Mutating a nanobody against calcium-dependent protein kinase 14

The starting design is a nanobody directed at calcium-dependent protein kinase 14 from the olive family, Oleaceae. All structures and binding changes described here come from computational prediction, and none has been measured.

Target sequence: MSEALKRDYRVKEEIGRGKYGVVFRCHSAVTGDCFAVKSIDKRLIENDAVDSQCIYNEAKIMQLVSSNNHLNVLRIFDVYEDDSFLHIVVEYCESSDLFERINARPVFTESEALDVMVPLMEAIAHCHRHGVAHRDIKPDNILFNDSNELKLADFGSAEFFHDGQSDVWHCWDSLLCGSGGASWRGLQ

Starting nanobody: QVQLVETGGGLVQPGGSLRLSCAASGFEFHLYAMGWARQVPGKGLEWVSYIRLRGFPDYQDSVKGRFTISRDNAKSTVYLQMNSLKPEDTAVYYCATSFLGLFTESLIDSWGQGTQVTVSS

Predicted starting complex, target first:
Amino acid sequence: MSEALKRDYRVKEEIGRGKYGVVFRCHSAVTGDCFAVKSIDKRLIENDAVDSQCIYNEAKIMQLVSSNNHLNVLRIFDVYEDDSFLHIVVEYCESSDLFERINARPVFTESEALDVMVPLMEAIAHCHRHGVAHRDIKPDNILFNDSNELKLADFGSAEFFHDGQSDVWHCWDSLLCGSGGASWRGLQ
Amino acid sequence: QVQLVETGGGLVQPGGSLRLSCAASGFEFHLYAMGWARQVPGKGLEWVSYIRLRGFPDYQDSVKGRFTISRDNAKSTVYLQMNSLKPEDTAVYYCATSFLGLFTESLIDSWGQGTQVTVSS
Repeated sequence: MSEALKRDYRVKEEIGRGKYGVVFRCHSAVTGDCFAVKSIDKRLIENDAVDSQCIYNEAKIMQLVSSNNHLNVLRIFDVYEDDSFLHIVVEYCESSDLFERINARPVFTESEALDVMVPLMEAIAHCHRHGVAHRDIKPDNILFNDSNELKLADFGSAEFFHDGQSDVWHCWDSLLCGSGGASWRGLQ
Repeated sequence: QVQLVETGGGLVQPGGSLRLSCAASGFEFHLYAMGWARQVPGKGLEWVSYIRLRGFPDYQDSVKGRFTISRDNAKSTVYLQMNSLKPEDTAVYYCATSFLGLFTESLIDSWGQGTQVTVSS
């Protein structure tokens, strides 16, 4: 784990796990405020990715769609990197996700379903206005904060698209996930 | 377009102080991390310090305790206060910006033109 991350945040227990990474609860060392940190194993992504710059794609997309502080998109706050991991500090949602809510309630009323679907469609539309397709919309990726506000999360499968065409990762990867440059010592 | 303009370099005796400024324009400054790198003769380019939107500033080990980075979002300006200067600090100092706050070469969005700092008797 990055020394800068450990300096700035107190990392606590694991709260989630995915194919390429683990999510931990954490607290700002300065304010004590609670966040989540997604630690992505760069080696696992490099094995599956066409271009090593795609490692940064989730963070770039989250930063772009979070820039207007849209109510229903999970916010990104910080990014850290060490030799093995990319760490993305995001909004902590302490309530259940939609998968858990559906399992706890066998039947939703029409009003309850709309209370989920409307903010979700607004979040999706917001992403589309930025040229972003989420590509992994499912109940597990729909979170709720302590104010019961819906947050669209997990942009790990997200990609950019171009109007009027089904975008392929390769076209937009040239703009964001282009060839890696030289090290700091090689910048001249 | 994005512009980063460094000022405050010059000639100073060992043990002296300088304050570098980098005035930024052409982007939403408050959304970007800012940093300083230096071109040391014979050693190539190395990072010196950077400041993210949150958390503590980062410093290269050789400058910790002597250099302080700060930013003023209202003035779109980042500063580097350099105290207890040594001949080894002689370099061209460049301001840089990063959207993700990562200062890996491929993730630097823009560079300034540089300002010379010379520490010599």

Residues are numbered sequentially along each chain, without an antibody numbering scheme.

The nanobody sits on the target through two loops. In CDR2, D58 forms a salt bridge with target R7, F56 rests against R7 and V30, and R52 and R54 lie on target Y80 and F77. In CDR3, F99, L100 and L107 cover a target helix bearing Y56, A59, K60 and Q63, while L102 reaches from Y56 to the strand at V79, Y80 and E81.

1. The mutation S106->E in CDR3 leaves predicted binding about the same. Serine only grazes target Q53, and glutamate finds no lasting partner. Binder F56 loses its contacts with target R7 at no evident cost. The starting design is retained.

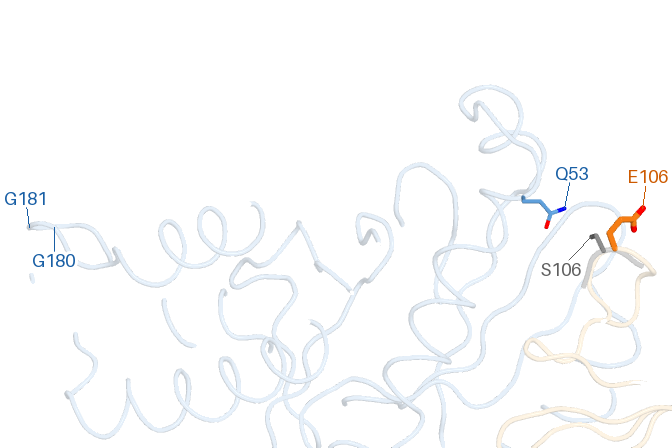
S106->E near target Q53, with the old side chain in gray, the new one in orange and target residues in blue. Only one of the repeated predictions is pictured each time, with dashes for its possible hydrogen bonds; the description keeps to bonds found in a majority of the models.

2. F56->P in CDR2 is expected to hurt. Phenylalanine lies against target R7 and V30, and its backbone hydrogen-bonds to R7 and D8. Proline keeps only the packing on R7, and binder R52 slips off target Y80. The smaller ring and restricted backbone probably suit this surface less well, so F56 stays.

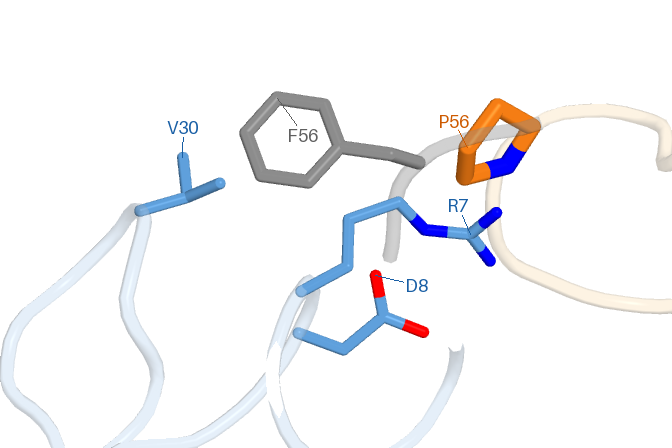
F56->P beside target R7, D8 and V30.

3. With R52->K in CDR2, the modelled interface is essentially unchanged. Arginine packs on target Y80 but lies near the like charge of target R7. Lysine instead hydrogen-bonds to the backbone of target V79. The exchange appears even and is not adopted.

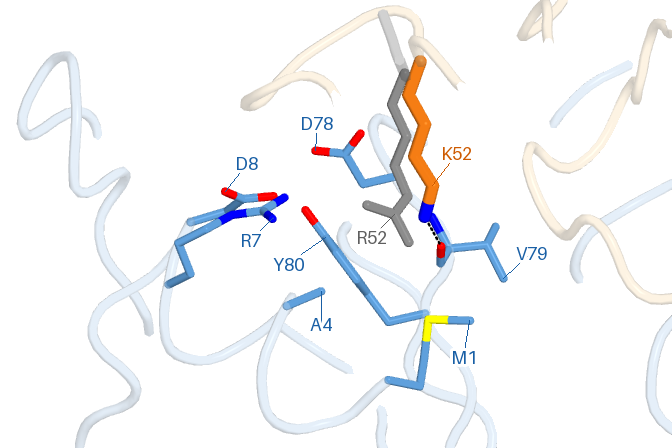
R52->K among target R7, D78, V79 and Y80.

4. Predicted affinity falls with D58->V in CDR2. Valine has no charge to replace aspartate's salt bridge with target R7, a likely reason for the decline. The mutant cannot be placed reliably on the target, so its contacts are unknown, and it is discarded.

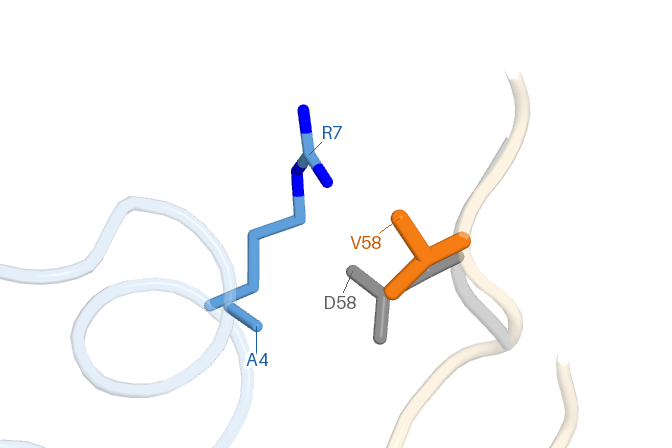
D58->V near target A4 and R7.

5. The CDR3 mutant F99->Y comes out behind in the prediction. Phenylalanine packs on target Q63. Tyrosine keeps this contact, adds K60 and makes a backbone hydrogen bond to Q63, while binder F56 parts from target R7. The added hydroxyl may be awkward to accommodate, but the contacts do not clearly explain the result. F99 stays.

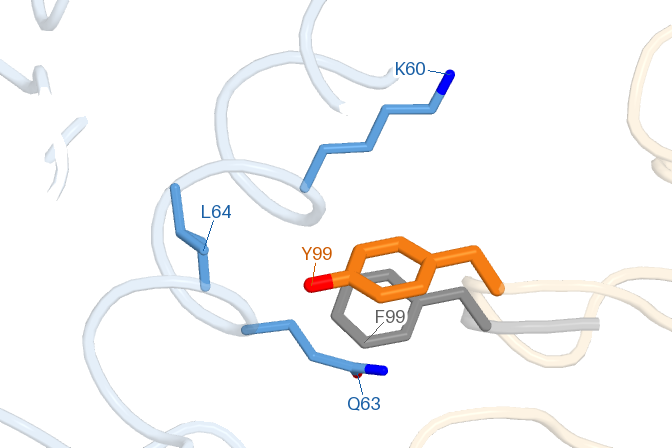
F99->Y beside target K60, Q63 and L64.

6. With D58->W, predicted binding is much weaker, and no dependable pose emerges. Like valine, tryptophan gives up the charge pairing with target R7, and its bulk may account for the greater penalty. Aspartate remains.

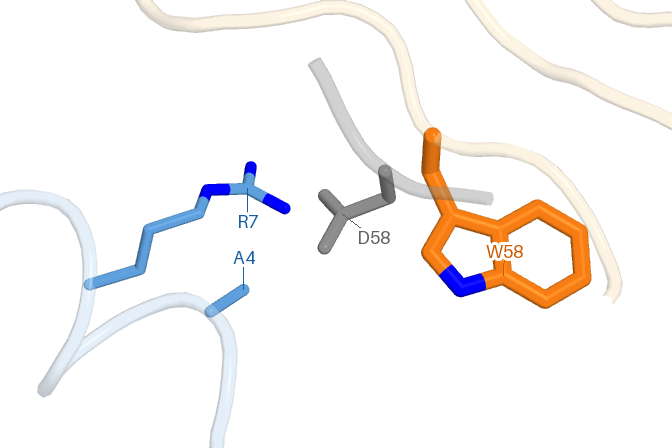
D58->W near target A4 and R7.

7. L102->K in CDR3 makes the modelled interface deteriorate sharply. Leucine nestles among target Y56, V79, Y80 and E81, whereas the lysine mutant has no trustworthy placement. Putting a charge on this largely hydrophobic patch is probably costly, even with E81 nearby. Leucine is kept.

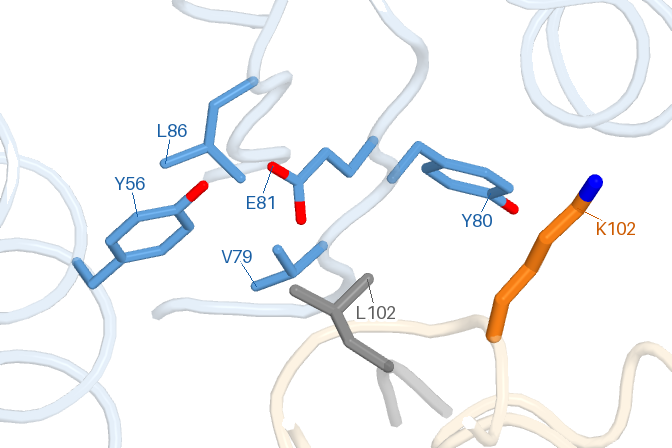
L102->K among target Y56, V79, Y80 and E81.

8. R54->Q in CDR2 is expected to help. Arginine packs on target F77 but brings a positive charge close to target R75. Neutral glutamine keeps F77 and also touches D78, so relief of repulsion is a plausible cause. The pose shifts as well: binder E28 in CDR1 gains hydrogen bonds to target S67 and the N68 backbone, while F56 leaves target R7 and L100 leaves target A59. This mutant becomes the best design so far, and the following mutants carry Q54.

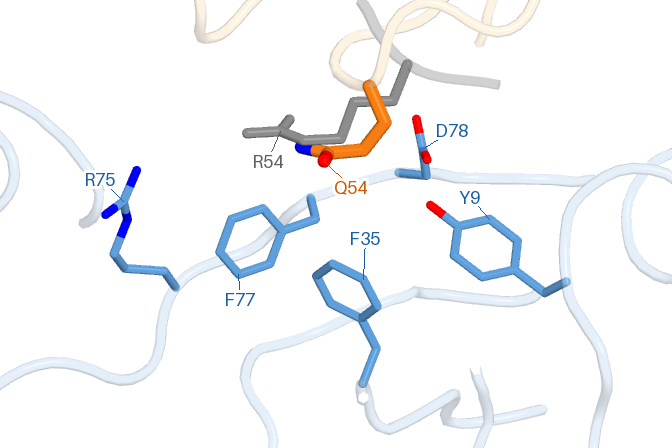
R54->Q beside target R75, F77 and D78.

9. A33->G in CDR1 makes no appreciable difference to predicted affinity. Neither residue stays in contact with the target. Binder L100 and L102 pick up target A59 and Y80 respectively, and F99 loses A59, with no net benefit. Alanine is retained.

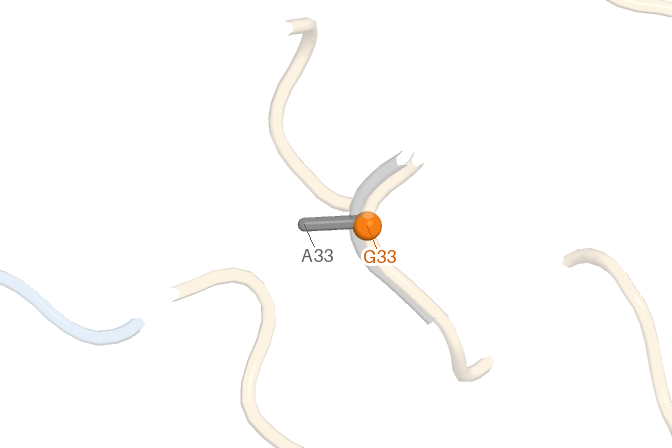
A33->G with the old binder laid onto the new pose and no target residue close enough to draw.

10. Predicted binding is weaker with F99->R. In the best design so far, phenylalanine spreads across target A59, K60 and Q63. Arginine holds only Q63, through packing and a backbone hydrogen bond, and binder Y32 loses touch with that residue. Together with the tyrosine mutant, this suggests that the helix prefers a nonpolar ring here. F99 again stays.

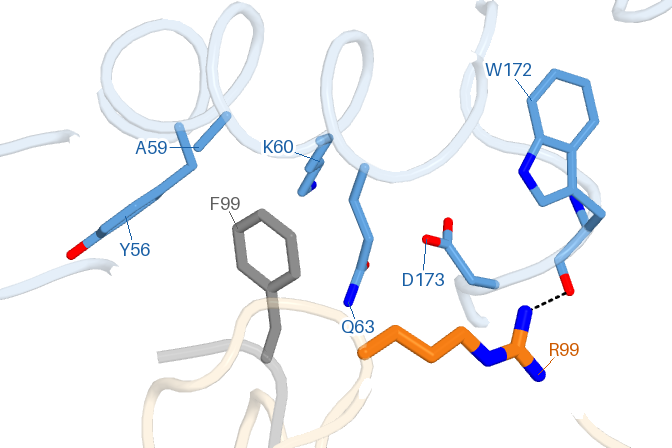
F99->R beside target A59, K60 and Q63.

11. S106->E, now made alongside Q54, comes out level in the prediction. Where serine brushes target Q53, glutamate hydrogen-bonds to it, and binder R52 gains a hydrogen bond to the target V79 backbone. Exposed hydrogen bonds often just replace bonds to water, which may be why these add so little. The mutation is not kept.

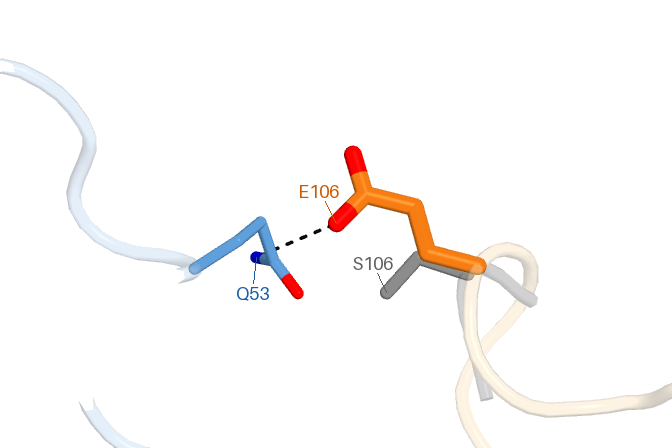
S106->E beside target Q53.

12. Predicted affinity rises substantially with D109->E in CDR3. Aspartate has no persistent target contact, and glutamate, one methylene longer, just reaches target K60. The charges are complementary, but so light a touch hardly explains the size of the gain. The pose also shifts: binder R52 hydrogen-bonds to the target V79 backbone, L100 packs on A59 and L102 on Y80, while Y32 leaves Q63 and Q54 leaves D78. The benefit may lie in how the whole binder settles. This is now the best design so far, with Q54 and E109 both carried forward.

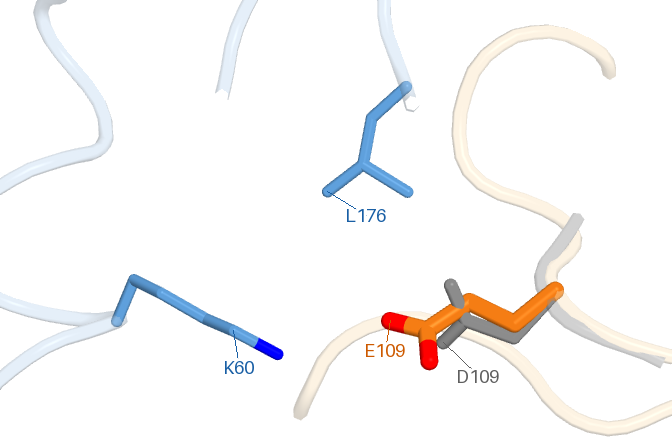
D109->E near target K60 and L176, with the old binder laid onto the new pose.

13. The mutant E109->P comes out far behind in the prediction. Proline loses the light contact with target K60, and the pose shifts. Binder R52 gives up its bond to target V79, F99 leaves Y56 and L102 leaves Y80. Position 109 seems to influence the seating of the wider interface, which a rigid, uncharged proline may disturb. E109 stays.

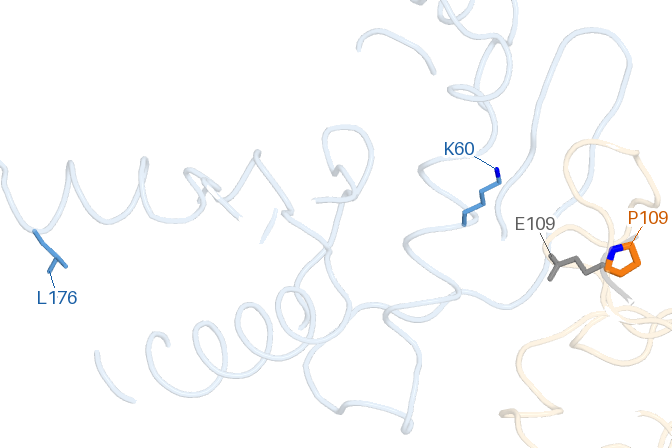
E109->P near target K60 and L176.

14. With E28->P in CDR1, the modelled interface deteriorates. Glutamate packs on target S67 and hydrogen-bonds to it and to the N68 backbone. Proline keeps only the packing. Binder L31 and Y32 gain contacts with target S67 and Q63 respectively, but these apparently cannot replace the polar bonds to the loop. Glutamate is retained.

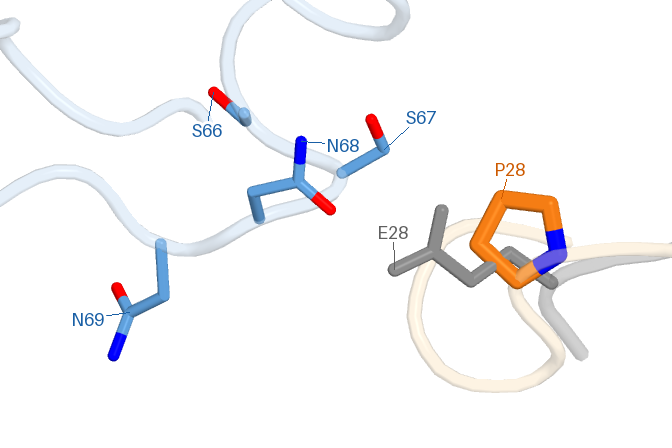
E28->P beside target S67 and N68.

15. L100->F in CDR3 is expected to hurt. Leucine fits between target A59 and Q63 on the helix and I76 and V79 opposite. Phenylalanine trades A59 for D78, and nearby binder L102 loses target Y80 and E81. The larger ring probably displaces the loop, so leucine stays.

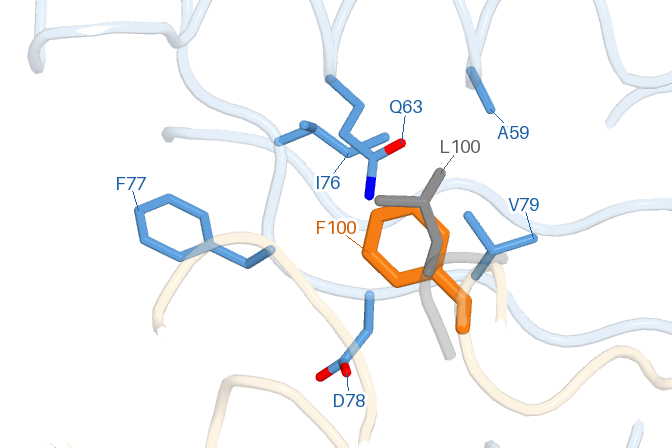
L100->F among target A59, Q63, I76, D78 and V79.

The best design overall is the mutant from step 12, which combines R54->Q and D109->E. Its interface is modelled with confidence, and its predicted binding is much stronger than that of the starting design.

Final nanobody: QVQLVETGGGLVQPGGSLRLSCAASGFEFHLYAMGWARQVPGKGLEWVSYIRLQGFPDYQDSVKGRFTISRDNAKSTVYLQMNSLKPEDTAVYYCATSFLGLFTESLIESWGQGTQVTVSS

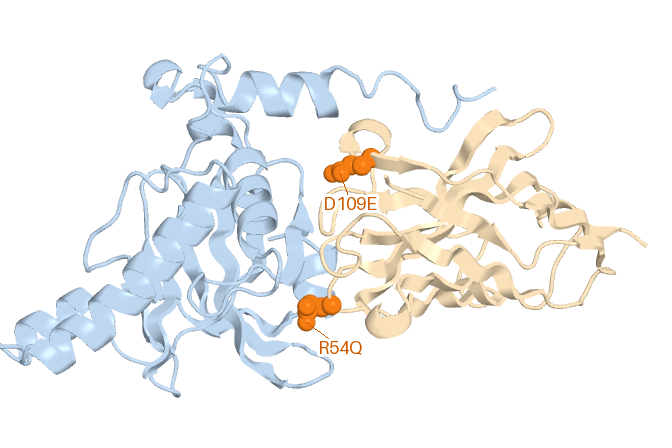
The final complex, with the target in pale blue, the binder in pale orange and the side chains that differ from the start as orange spheres.

For this target, the predictions favor a nonpolar CDR3 core: phenylalanine at binder position 99 on the Y56 to Q63 helix, and leucines at 100 and 102 bridging toward target V79. Around it they favor an acid at 58 for target R7, phenylalanine at 56 near target V30, neutral glutamine at 54 on target F77, and glutamate at 28 for the S67 and N68 loop. At 109, glutamate is preferred despite its slight contact with target K60. The final model also gathers binder L45, W47, F103, E105, I108 and W111 around target W184, although no mutant tests that patch.

The substitutions tried at 33, 52 and 106 matter little. The predictions argue against a positive charge at 54, 99 or 102, a hydroxyl on the ring at 99, an aromatic ring at 100, loss of the acid at 58, and proline at 28, 56 or 109.